Designing a minibinder against the CipC-like antibiotic response protein

The target is the CipC-like antibiotic response protein from Dikarya.

Target sequence: MWFTHDSNEAQAHQEVTGGGHKAKISHELIAAAASYEAAKAYEHHVKANGKPANHQKAIELVAALTGGFIDRLAETKGMDEVDKERAKHDANKRAESALSKSGEF

Starting binder sequence: SEDEELEKLSIEELLELLIKYGSIGMGKGLSKSQMEFLKRLLLAQLKKNKEPSEKIINILGMAVAAMFEFAKDNGIPLSKVADEVDEIVEEADQ

Structure prediction before any mutation:
Amino acid sequence: MWFTHDSNEAQAHQEVTGGGHKAKISHELIAAAASYEAAKAYEHHVKANGKPANHQKAIELVAALTGGFIDRLAETKGMDEVDKERAKHDANKRAESALSKSGEF
Amino acid sequence: SEDEELEKLSIEELLELLIKYGSIGMGKGLSKSQMEFLKRLLLAQLKKNKEPSEKIINILGMAVAAMFEFAKDNGIPLSKVADEVDEIVEEADQ
């Protein structure tokens, strides 16, 4: 009887039922935070080195800063490669949006 | 209670509060009690919004960013902040 015991599968099923949703929220919060951290790092870079030469260079710098932040987090959180790449994509999208709005000021 | 008050904040009040604490964190740094307040705020908002919109996620991301700044200022590993976010999300789901 492979599904009727009080097994790790029963306990894991309960956790999995809630875990995908909770993991998504946690990853989205971290990605949003990474975009704010990238914006801060971008401002420090500009203060020290001046503005990037053009918009494309600014986008590339922001992407590198968000990716670096996510990489440091993934090192210790045990994120798999799919979750890590999704978090980077989300963080880059949020950071690029913030950069676009900052450029409007 | 204060926790109930935190759940009832309007989007404008929430944003204003997080701009205030984010500004402190970027300047002289958050105190431990301010950091604990941000954790309670995050928990309250996630209990209220089991399916938070992208706008709410972006606003609450300001609190998480302030938590990362606190960790940097205090030599705390960034992974510990991420673990705390996971714990808060789990607690809100109870």

However plausible they seem, the structures and binding effects described here are computed predictions, not measurements.

1. Q: Is predicted binding enhanced by the substitutions M26Q and D86R in the starting binder? A: No, essentially unaltered. Binder position 26 leaves target Lys40. Arg86 trades a hydrogen bond to target Ser26 and a salt bridge to target Lys77 for a hydrogen bond to the target's Gly78 backbone, while binder Ala82 and Asp83 also release that lysine. The starting design stays.

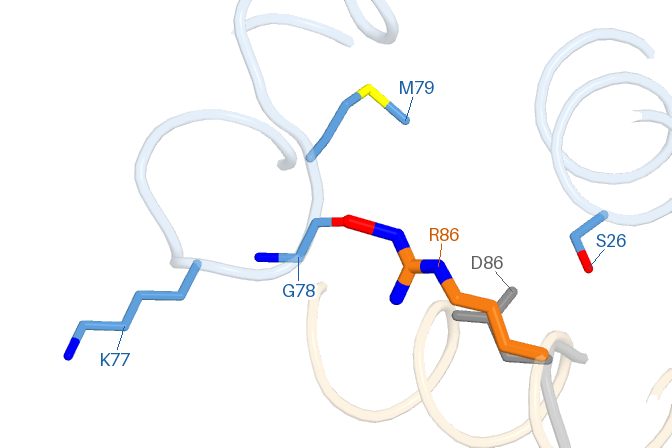
D86R near target Ser26, Lys77 and Gly78, with the old side chain gray, the new one orange and target residues blue. Here and below, any dashes link polar atoms that lie close in one sampled model; a bond that most other predictions lack is treated as absent in the text.

2. Q: Is the E51T, V85Q design predicted to bind worse? A: No, about equally. Binder position 51 nearly loses touch with target His21. Gln85 keeps valine's contact with target Leu29, reaches target Ile30 and hydrogen-bonds to target Ser26. These changes may offset each other, and neither substitution is kept.

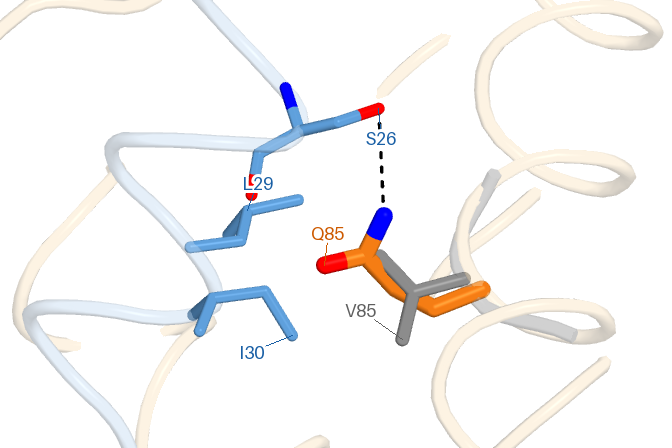
V85Q beside target Ser26, Leu29 and Ile30.

3. Q: Should we expect the A65I design to keep, gain or lose binding? A: Likely to lose binding, heavily. Binder Ala65, in helix 4, rests against target Ala33, whereas the isoleucine design cannot be placed reliably on the target. A branched side chain probably needs more room than this spot offers.

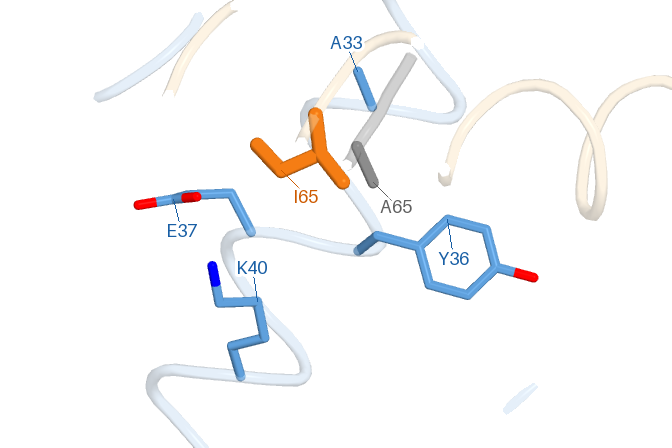
A65I near target Ala33, Tyr36, Glu37 and Lys40.

4. Q: Is I56T with S79G a gain, a loss or neutral for predicted binding? A: Gain. Binder position 56 makes no lasting contact either way. Ser79 leaned on target Thr76, and Gly79 now forms a backbone hydrogen bond with it. Binder Phe68, Pro77 and Leu78 add contacts with target Ile30, Thr76 and Leu73, respectively. Removing the side chain may allow a closer approach, though neither substitution is tested alone. Both enter the best design so far.

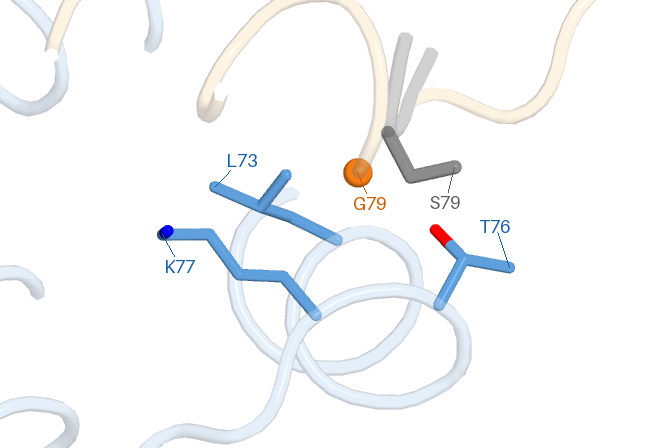
S79G beside target Leu73, Thr76 and Lys77.

5. Q: Is modelled binding enhanced by adding M62W and L78F? A: No, diminished. Trp62 still meets target Tyr36, and Phe78 still meets target Phe69, Arg72 and Leu73. However, binder Phe68 and Val85 lose target Ile30, and binder Lys72 loses its salt bridge to target Glu37. Added bulk may shift the binder, but we cannot say which substitution is responsible.

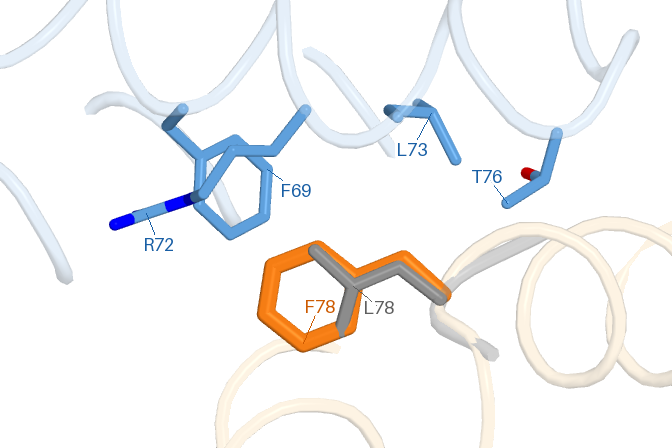
L78F among target Phe69, Arg72, Leu73 and Thr76.

6. Q: Is the K55E, N58D design expected to bind worse? A: No, about equally. Binder position 55 has no stable partner with either charge. Asp58 replaces asparagine's hydrogen bond to target Arg94 with a salt bridge and adds a backbone hydrogen bond to target Tyr36. The pair is not kept.

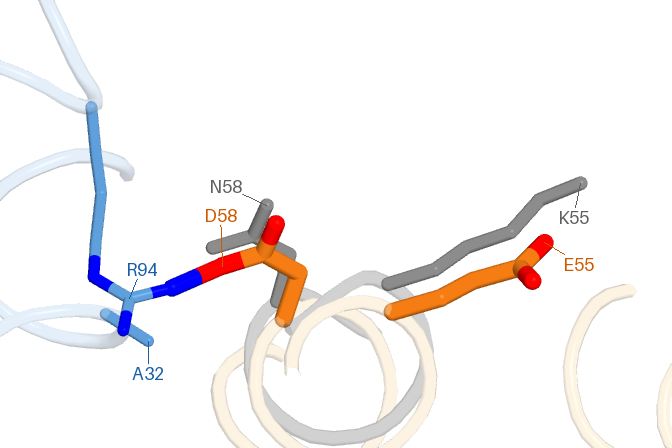
N58D and K55E with target Ala32 and Arg94.

7. Q: Would you expect D93Q to keep, gain or lose binding? A: Likely to keep it. Both side chains lie against target Lys22, suggesting that this contact near the binder's end needs no negative charge. Asp93 stays.

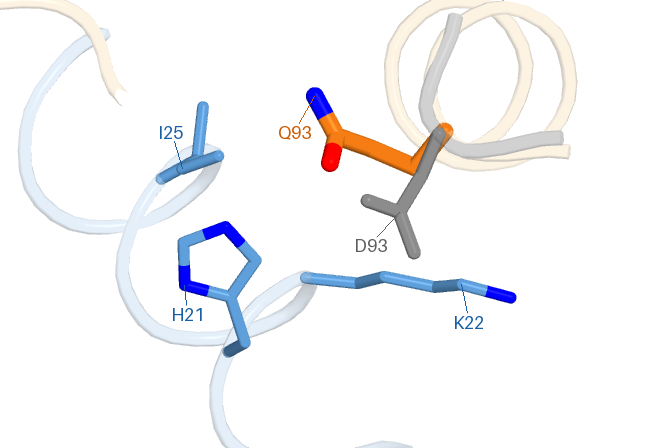
D93Q near target His21, Lys22 and Ile25.

8. Q: How would you label N58D alone for predicted binding: gain, loss or neutral? A: Neutral. The salt bridge to target Arg94 and backbone hydrogen bond to target Tyr36 appear again. The cost of stripping water from a charged group may cancel the attraction. The binder keeps Asn58.

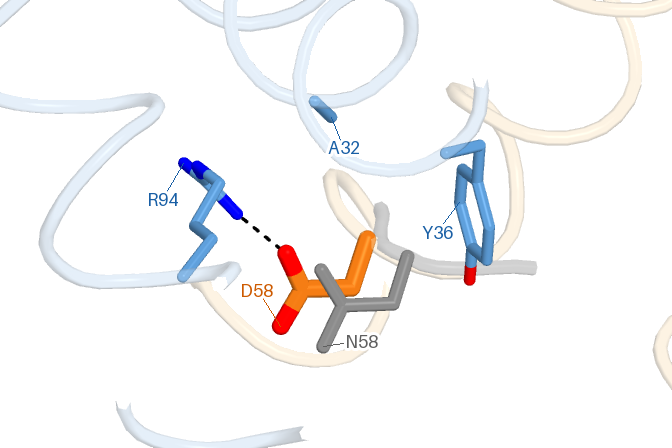
N58D with target Ala32, Tyr36 and Arg94.

9. Q: Does G61F enhance computed binding? A: No, it is greatly diminished. Binder Gly61, in helix 4, only grazes target Leu29, Ala32 and Ala33, and with phenylalanine no dependable bound arrangement emerges. Glycine's value here is probably the room it leaves for the target helix.

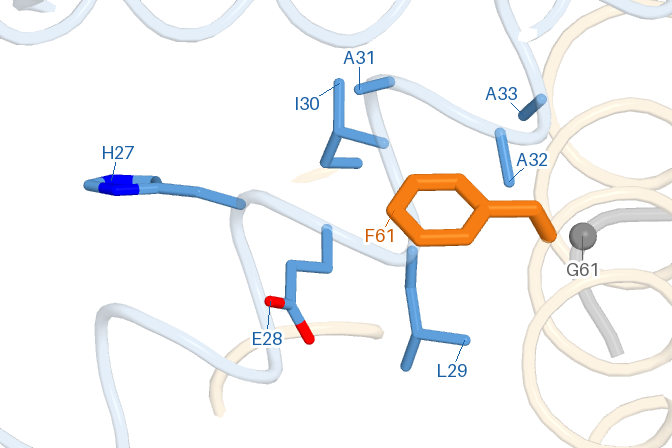
G61F, laid onto the earlier design's pose, near target Leu29, Ala32 and Ala33.

10. Q: Is the M26Y design predicted to bind worse? A: No, about equally. Binder Met26, in helix 2, touches target Lys40, while tyrosine finds no lasting partner. As with the earlier glutamine, this contact appears dispensable. Methionine stays.

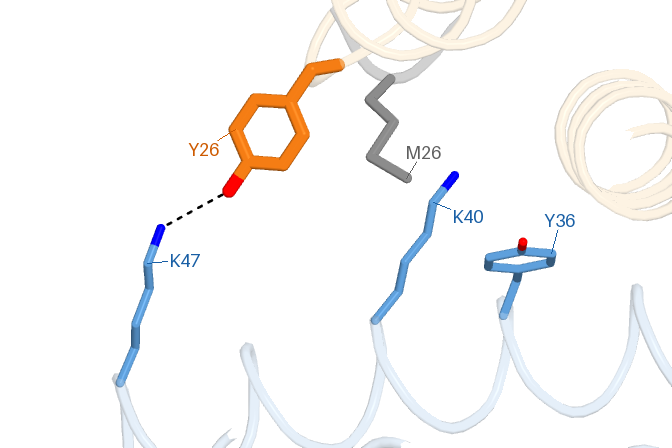
M26Y with target Tyr36, Lys40 and Lys47.

11. Q: Is F68I with E69Q expected to keep, gain or lose binding? A: Likely to lose binding. Binder Phe68 spans target Ile30, Ala33, Phe69 and Leu73, of which isoleucine reaches only Phe69. Binder Gln69 removes a like-charge pairing with target Glu37 but forfeits the salt bridge to target Lys40. Binder Pro77, Leu78 and Val85 also shed contacts. Reduced hydrophobic coverage, the missing bridge or both could be responsible.

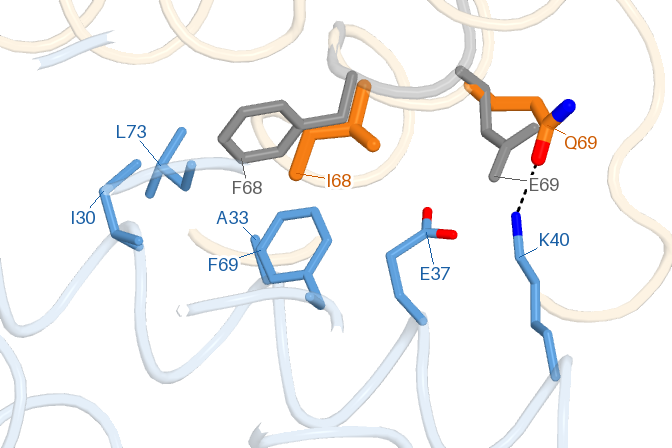
F68I and E69Q facing target Ile30, Ala33, Glu37, Lys40, Phe69 and Leu73.

12. Q: Gain, loss or neutral: what is the binding prediction for M62F? A: Gain. Like methionine, binder Phe62 lies against target Tyr36, and a ring of this size may suit that aromatic partner better. Binder Met26 adds a backbone hydrogen bond to target Lys40 and binder Leu60 reaches target Leu29, although binder Val85 leaves target Ile30. This becomes the best design so far.

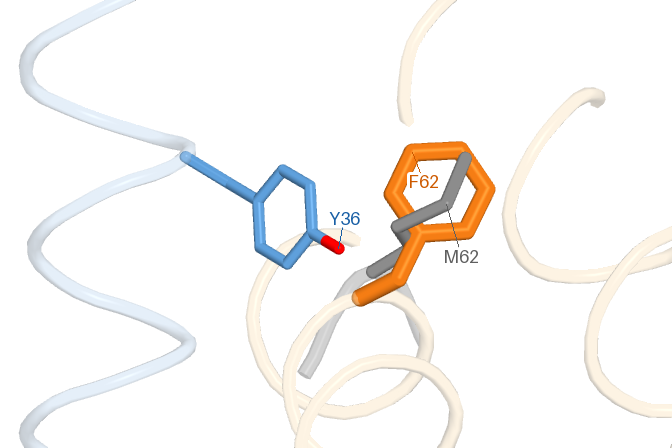
M62F beside target Tyr36.

13. Q: Is predicted binding enhanced by V89W? A: No, diminished. Binder Val89, in helix 5, touches target Lys22 and Ile25, while tryptophan touches target Ile25 and Ser26. Binder Met26, Ala65 and Phe68 lose target Tyr36, Glu37 and Ile30, respectively, suggesting that the large ring disturbs the fit farther away.

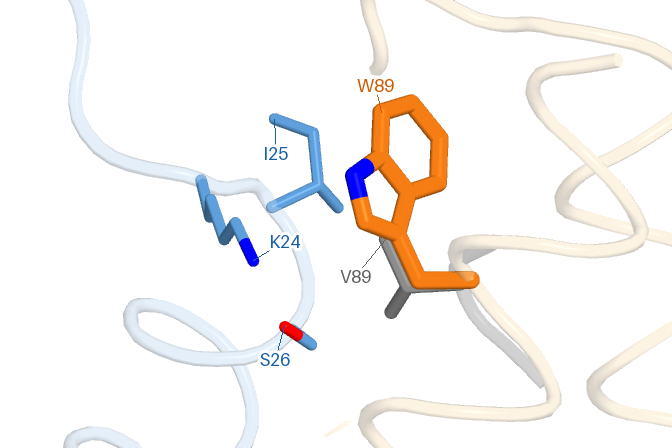
V89W near target Lys24, Ile25 and Ser26, with the old binder laid onto the new pose.

14. Q: Is the E36N design expected to bind worse? A: No, about equally. Binder position 36, in helix 3, makes no persistent target contact with either side chain, which probably explains the indifference. The substitution is not kept.

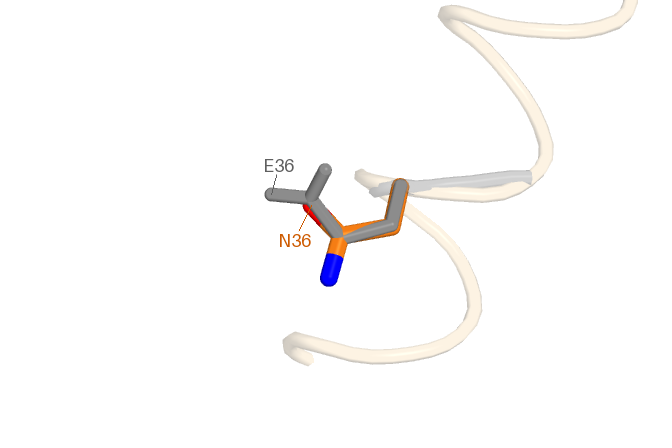
E36N, with no target residue close enough to be drawn.

15. Q: Should A65K with E69Y be expected to keep, gain or lose binding? A: Likely to lose binding, by a wide margin. Binder Lys65 touches target Ala33 and Tyr36, where alanine touched target Ala33 and Glu37. Binder Tyr69 hydrogen-bonds to that glutamate but gives up the salt bridge to target Lys40, and binder Met26 and Phe68 lose contacts too. Crowding at position 65 would agree with A65I, though either substitution may contribute.

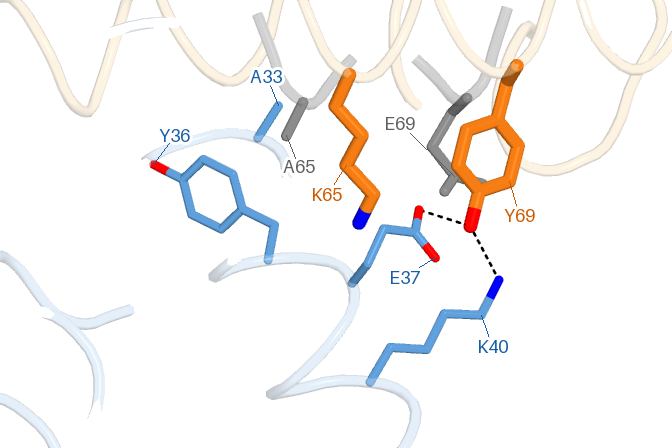
A65K and E69Y with target Ala33, Tyr36, Glu37 and Lys40.

16. Q: Would you label G79I a gain, a loss or neutral for modelled binding? A: Loss, and a large one. Isoleucine rests on target Thr76 and Lys77, but glycine's backbone hydrogen bond disappears. Binder Pro77 loses target Thr76, and binder Leu78 loses target Arg72 and Leu73. The side chain seems to prop this end of the interface open.

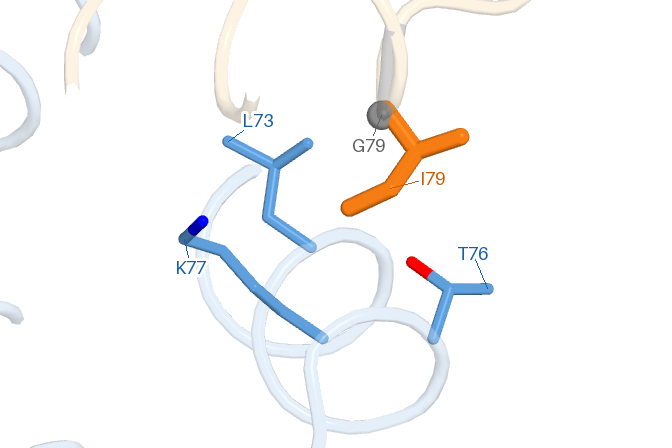
G79I near target Leu73, Thr76 and Lys77, with the old binder laid onto the new pose.

17. Q: Is computed binding enhanced by V64L? A: No, diminished. Leucine keeps valine's contact with target Ala33 and adds target Leu29 and Ile30, while binder Glu51 gains target His21. Yet binder Met26, Ala65 and Val85 lose target Tyr36, Glu37 and Leu29, respectively. Extra local packing apparently costs fit elsewhere.

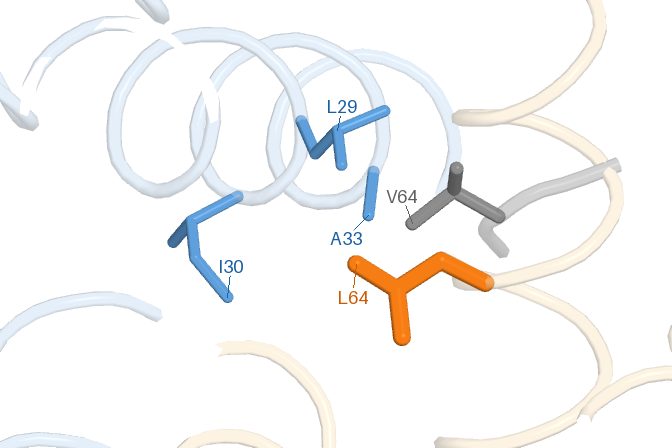
V64L against target Leu29, Ile30 and Ala33.

The best design overall is design 12, which carries I56T, M62F and S79G and is predicted to bind far better than the start.

Final binder sequence: SEDEELEKLSIEELLELLIKYGSIGMGKGLSKSQMEFLKRLLLAQLKKNKEPSEKTINILGFAVAAMFEFAKDNGIPLGKVADEVDEIVEEADQ

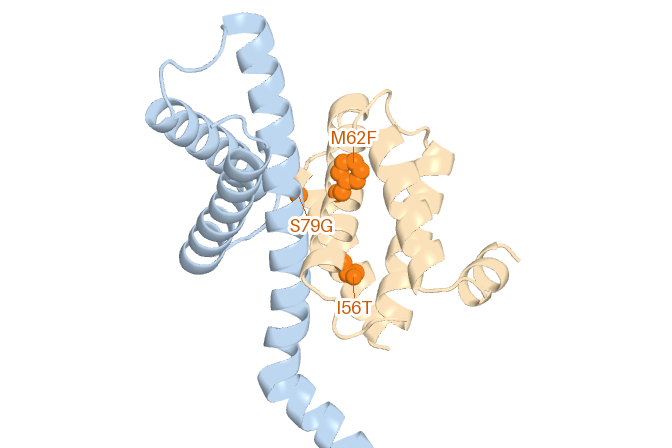
The final complex, with the target pale blue, the binder pale orange and the side chains that differ from the start as orange spheres.

The predictions favor a binder whose helices 4 and 5 sit close against the target. That means small binder residues where space appears tight: Gly61, Val64 and Ala65 opposite target Ala33, and Gly79 beside target Thr76. They favor phenylalanine at binder position 62 against target Tyr36, and valine over tryptophan at position 89 against target Ile25.

Paired substitutions give less certain support for keeping binder Phe68 and Leu78 on the hydrophobic patch around target Phe69 and Leu73, and binder Glu69 opposite target Lys40. The changes tried at binder positions 26, 36, 58 and 93 make little predicted difference, even when one adds a salt bridge. Above all, the predictions favor avoiding extra bulk at binder positions 61, 65 and 79.